Minibinder variants against the Amycolatopsis anti-sigma factor antagonist

The target is an anti-sigma factor antagonist from Amycolatopsis.

Target sequence: MSQPPGSLKLETTWPQDGLAVVVVGGDLDMLTAPRLRGVLDELLARSPKAIVVDLTSVEFLGSAGLAALMRAHEQAGDVRLRIVAPAREVHRAFTVTGLDEVLALYPTREAALTAV

Starting minibinder sequence: MGFPAYRIYFPLSISKEKVKKRLEALAKKRGAFVIPLKQRGNRSAINIMPSNFELTEEHVREVLKEFPNIEIEKIPIP

All structures and binding effects described here come from computational prediction, not from laboratory measurement.

Binding strength for the L37D/I77L variant is predicted to be much higher than for the starting sequence. In a binder loop, L77 keeps the isoleucine's contacts with target S63 and T97 and also reaches L66, suggesting that leucine fits this spot better. Binder D37 gives up the leucine's contacts with target G98 and E101, and nearby binder R40 loses its salt bridge to E101. The contacts explain such a large gain only in part, and neither mutation is tested alone. Both enter the parent sequence, the best design so far, from which each new variant is made.

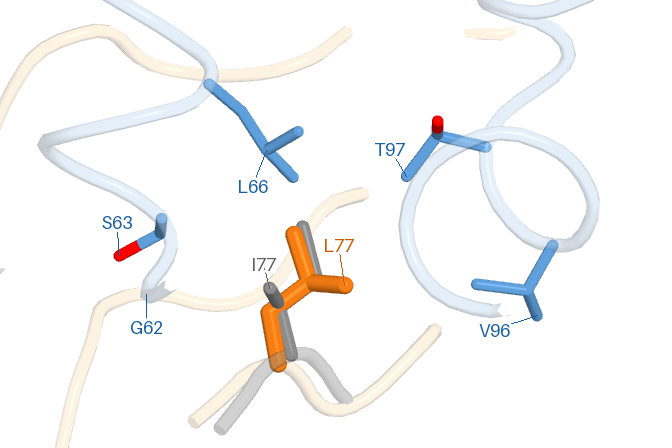
Binder mutation I77L beside target S63, L66 and T97, with the old side chain in gray, the new one in orange and target residues in blue. Here and below, any dashes link polar atoms that lie close in one sampled model; the text follows the consensus of the predictions, so the two can differ.

The F3L/P78Q variant's modelled grip on the target is far looser than before. Binder L3 keeps a backbone hydrogen bond to target S63 but loses the ring's contacts with M30, S63 and A64. At the binder's C-terminus, Q78 still meets target F60, but trades the proline's backbone hydrogen bond with S63 for a bond to the L61 backbone. Either loop mutation could be responsible, and both are dropped.

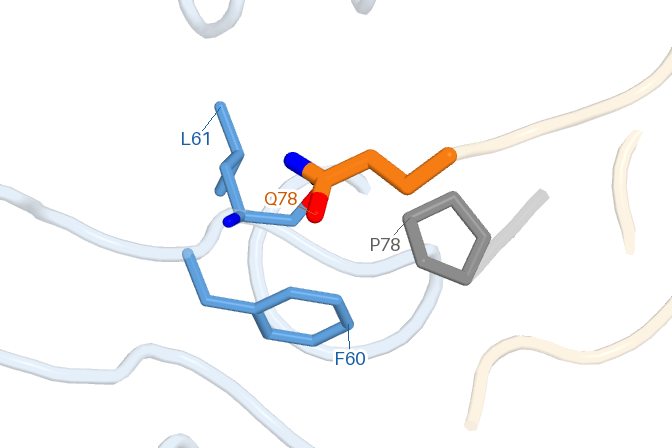
P78Q near target F60 and L61, with the old binder laid onto the new pose.

Introducing R7E and P78S into the binder sharply lowers its predicted affinity for the target. R7, on the binder's first strand, donates a hydrogen bond to the backbone of target V96. Glutamate cannot act as that donor and only grazes V96. Binder S78 stays against target F60 but loses the backbone bond with S63. Both losses may contribute, and the parent sequence stands.

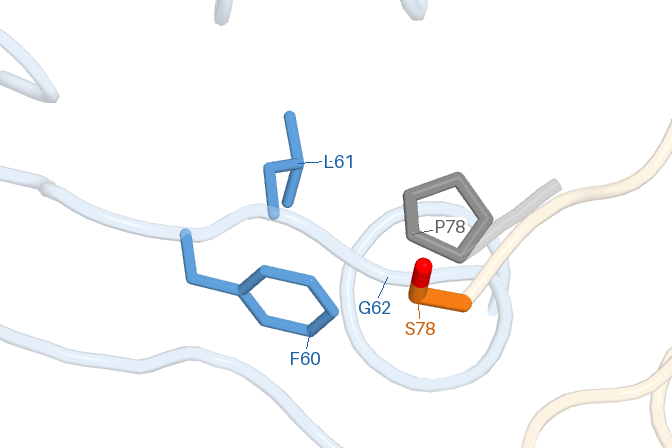
P78S near target F60, L61 and G62.

Binding strength for the D37N/P50G variant seems higher than for the parent sequence in the prediction. Binder N37 brushes target E101, where the aspartate made no lasting contact, and neighboring binder K38 now lies against E101. Removing a negative charge near that glutamate plausibly helps. Position 50, on the binder's third strand, has no consistent target contact as proline or glycine, though an indirect effect is possible. Both mutations are carried forward.

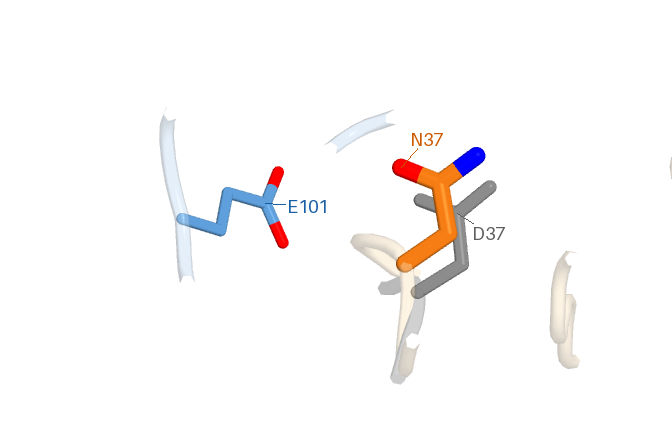
D37N next to target E101.

The G2H/N47Y variant's grip on the target is computed to be much looser than before. N47, on the binder's third strand, forms a hydrogen bond to the backbone of target T97, whereas tyrosine merely rests against that residue. Binder H2 adds bulk near target F60, G62 and S63 with only glancing contact, and binder P78 loses its hold on F60. The missing bond and a crowded N-terminus are both possible causes. Neither mutation is kept.

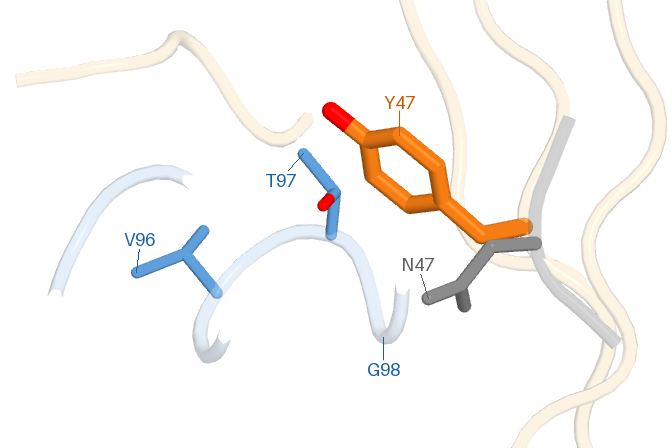
N47Y near target V96, T97 and G98.

Introducing F33Q and P36D into the binder lowers its expected affinity. F33, on the binder's second strand, spreads its ring across A67, M70, R71 and E74 on a target helix. Glutamine hydrogen bonds to the A67 backbone and still meets M70, but leaves R71 and E74. Binder position 36 only skims the target before and after. Reduced coverage of the helix is a likely cause, although the new acid near target E101 may also count. The parent sequence is retained.

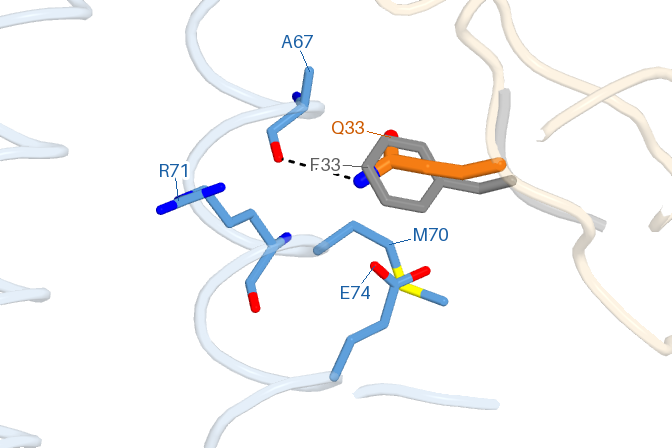
F33Q against target A67, M70, R71 and E74.

Predicted binding strength for the R7F/F33D variant is far lower than for the parent sequence. The complex cannot be modelled reliably, so the new contacts are unknown. Phenylalanine cannot supply binder R7's hydrogen bond to target V96, and aspartate puts a small acid where the binder's F33 ring lay near target M70 and E74. Either could unsettle the interface, and the variant is set aside.

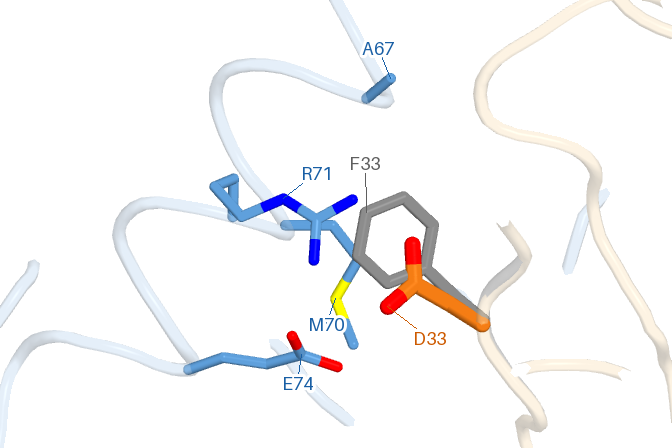
F33D near target A67, M70, R71 and E74, with the variant laid onto the earlier design's pose.

The M49F/F53D variant's predicted grip is looser than before. M49, on the binder's third strand, reaches the hydrophobic target residues L66 and L99. Phenylalanine keeps L66 but meets S63 and A67 instead of L99. In a binder loop, D53 loses the contact that F53 made with target M30. A flexible methionine may fit its site better than a ring, and an acid is a poor partner for M30, but the two effects cannot be separated. Both mutations are discarded.

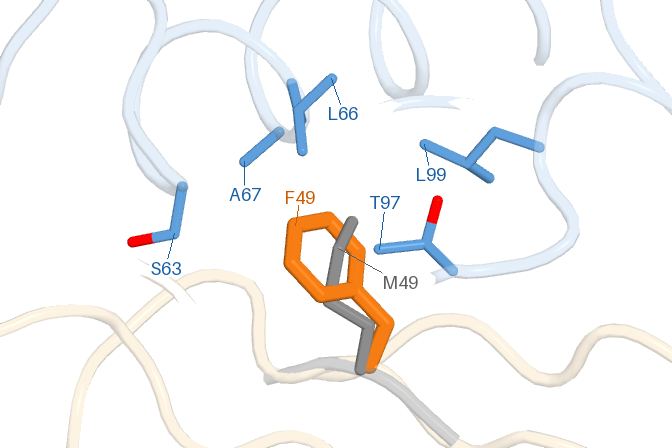
M49F among target S63, L66, A67, T97 and L99.

Introducing R7D and N47W into the binder greatly lowers its computed affinity, and no trustworthy bound structure emerges. This pair replaces the binder side chains that hydrogen bond to the backbone of target V96 and T97. Aspartate is short and cannot donate such a bond, while tryptophan is far bulkier than asparagine. Losing both anchors probably matters, and the parent sequence is unchanged.

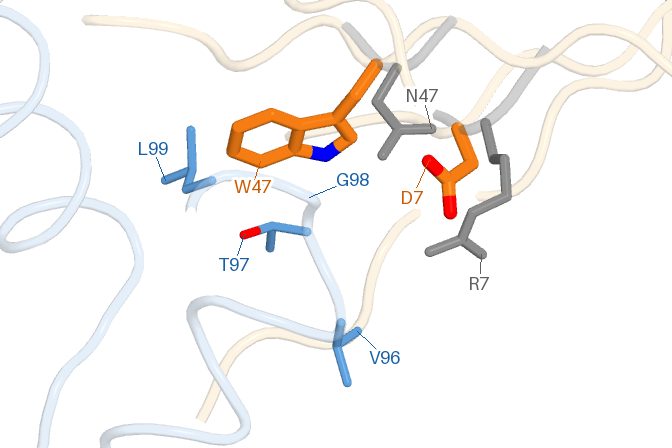
N47W and R7D near target V96, T97, G98 and L99.

Binding strength for the F33Q/L77Y variant is modelled as much lower than for the parent sequence. Binder Q33 again bonds to the backbone of target A67 while giving up R71 and E74. Binder Y77 keeps target S63 and T97 and adds L66, but neighboring binder P78 comes away from target F60. The drop is larger than with F33Q/P36D, which hints that tyrosine is too bulky at position 77. Neither mutation is adopted.

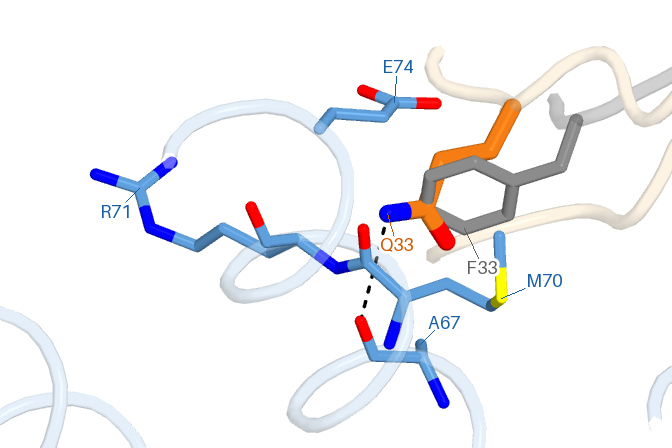
F33Q alongside target A67, M70, R71 and E74.

The F3V/F33M variant's grip is predicted to be far looser than before. Binder V3 retains its backbone bond and contact with target S63 but no longer reaches M30, A64 or A67. Binder M33 touches target M70, E74 and V102 while losing A67 and R71. Both replacements are hydrophobic, so side-chain size or shape seems to matter at one or both positions. The parent sequence stays in place.

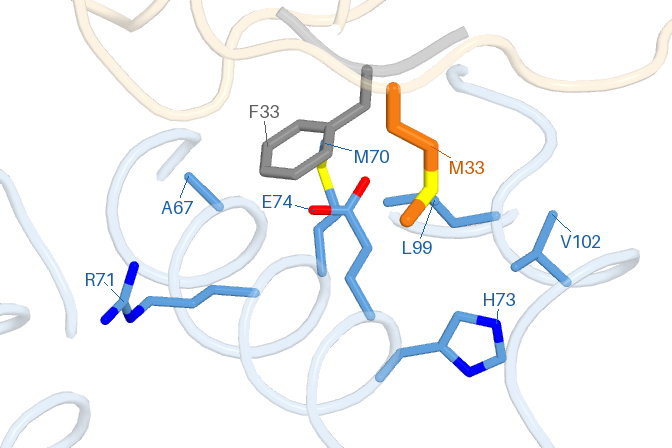
F33M near target A67, M70, R71, E74 and V102.

Introducing F3L alone into the binder leaves its predicted affinity about the same. Leucine loses the ring's contacts with target M30, A64 and A67, yet keeps both the contact and the backbone hydrogen bond with S63. The ring at binder position 3 thus appears dispensable. That points to P78Q, and less directly to F33M, as the likelier problems in the earlier pairs that changed F3. With no gain, F3L is not carried forward.

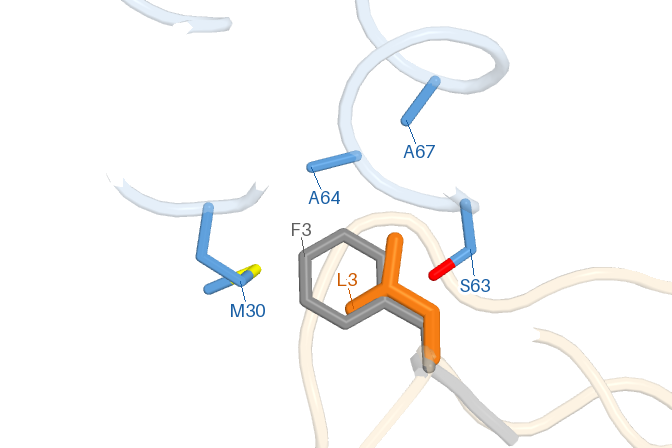
F3L near target M30, S63, A64 and A67.

Computed binding strength for the F33K variant is far lower than for the parent sequence. Binder K33 forms a salt bridge with target E74 and still meets M70, but loses A67 and R71. This single mutation shows that binder position 33 matters in its own right. An exposed charge pair apparently cannot make up for a broad ring lying on the helix, so F33 stays.

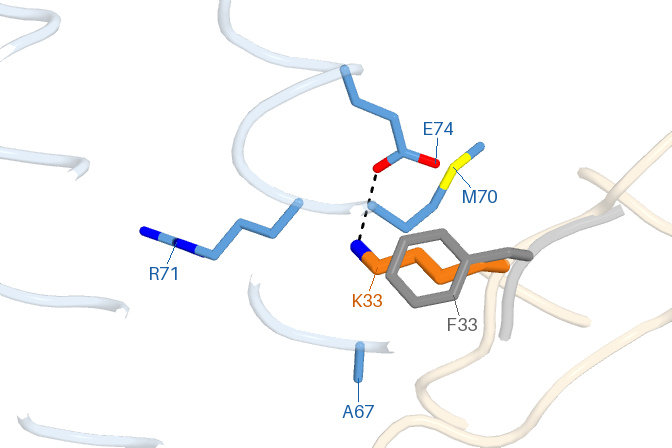
F33K beside target A67, M70, R71 and E74.

The F33P variant's expected grip is much looser than before, and its placement on the target is too uncertain to read contacts from. Proline removes the ring that covered the target helix. It also lacks a backbone NH and may distort the binder's second strand. The mutation is dropped.

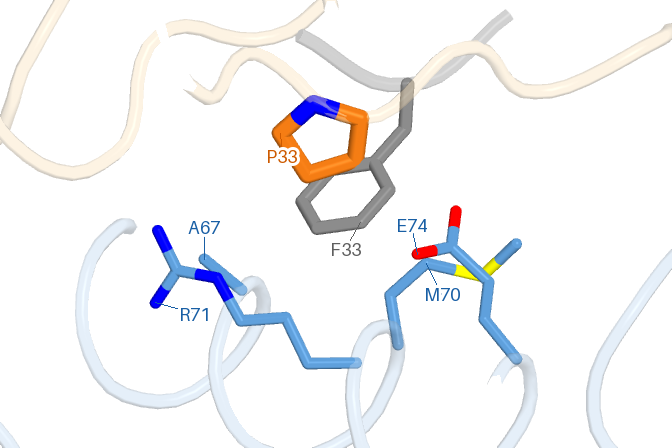
F33P near target A67, M70, R71 and E74.

Introducing G2L into the binder steeply lowers its modelled affinity. The leucine only grazes target G62 and S63, and the losses appear at the binder's other end. There, L77 leaves target S63, while P78 loses F60 and its backbone-to-backbone bond with S63 and touches target A93 instead. Both binder termini meet the same patch, so a side chain at position 2 probably displaces the C-terminal tail, as G2H also suggested. Glycine is retained.

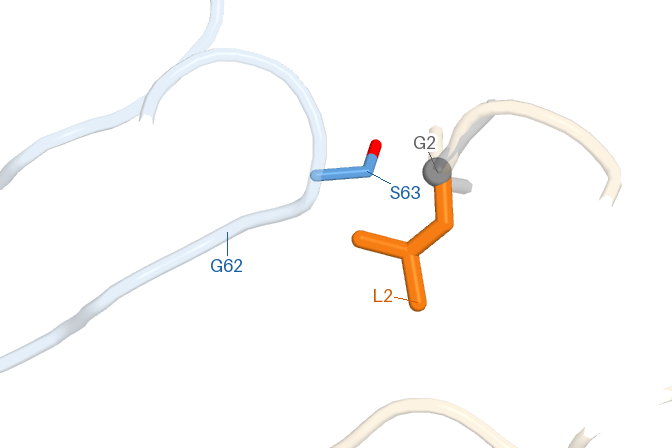
G2L next to target G62 and S63.

Binding strength for the A45V variant is predicted to be higher than for the parent sequence. Position 45, on the binder's third strand, makes no regular target contact with either side chain, although binder N37 now settles against target G98. Valine favors strand conformations and may steady the binder's sheet, but the contacts do not establish this. A45V joins the parent sequence.

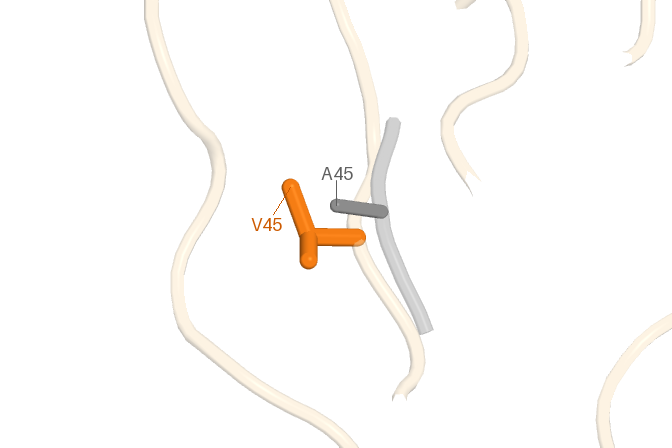
A45V, with no target residue close enough to be drawn.

The F3N/P78L variant's computed grip is looser than before. Binder N3 keeps the backbone bond to target S63 and adds a side-chain bond to it, while losing M30, A64 and A67. Binder L78 still meets target F60 but, like glutamine and serine, lacks the proline's backbone bonding with S63. Since F3L was tolerated, the proline's loss is the likelier cause, though asparagine at position 3 is not tested alone. Neither mutation is kept.

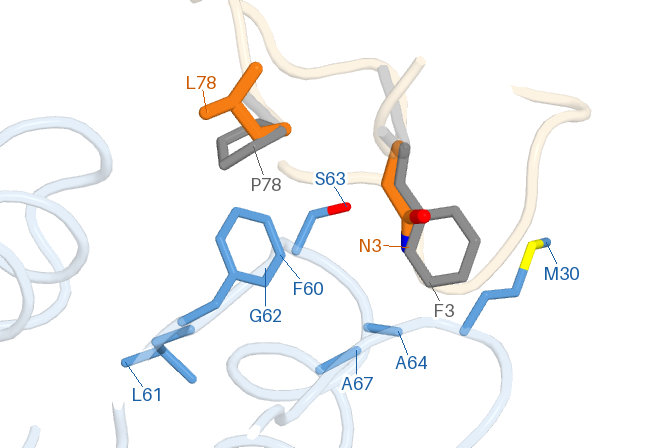
F3N and P78L near target M30, F60, S63, A64 and A67.

Introducing I35Q into the binder greatly lowers its predicted affinity. I35, on the binder's second strand, sits against target G98 and L99. Glutamine keeps L99 and reaches V102 but leaves G98, as does binder N37. A polar amide is probably costly to bury on this hydrophobic patch, so isoleucine remains.

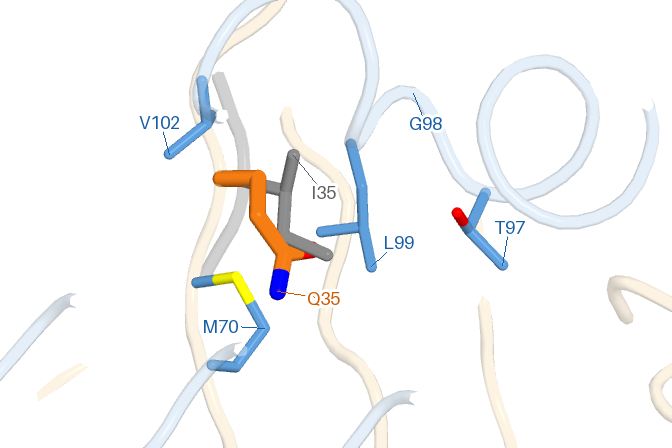
I35Q among target M70, T97, G98, L99 and V102.

The best design overall is the A45V variant, which differs from the start by L37N, A45V, P50G and I77L. It is predicted to bind much more strongly than the starting binder, with a confidently modelled interface.

Final sequence: MGFPAYRIYFPLSISKEKVKKRLEALAKKRGAFVIPNKQRGNRSVINIMGSNFELTEEHVREVLKEFPNIEIEKIPLP

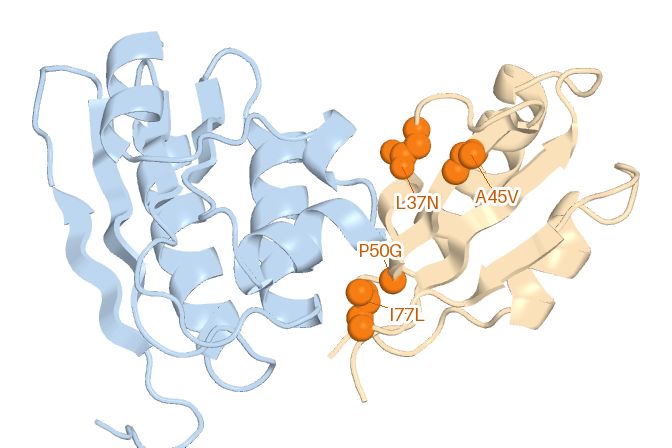
The final complex, with the target in pale blue, the binder in pale orange and side chains that differ from the start as orange spheres.

The predictions favor a binder that lays hydrophobic side chains on this target's helices and hydrogen bonds to its exposed backbone. The clearest preferences, each backed by a single mutation, are phenylalanine at binder position 33 over target A67, M70, R71 and E74, isoleucine at 35 against target G98 and L99, and glycine at 2 where the binder's termini meet. Valine at binder position 45 also helps, apparently indirectly.

Paired mutations give less certain support to binder R7 and N47 as donors to the backbone of target V96 and T97, M49 against target L66 and L99, and F53 against target M30. They also favor neutral N37 near target E101, accompanied by binder G50, and a tail of L77 and P78 that holds target S63, T97 and F60. Binder position 3 accepts leucine as well as phenylalanine, both keeping the backbone bond to target S63.

The predictions argue against bulk at binder position 2, polar or charged groups at 33 and 35, proline at 33, and replacing R7, N47 or P78. In these variants, a new hydrogen bond or salt bridge does not appear to repay the loss of a well-fitted hydrophobic side chain.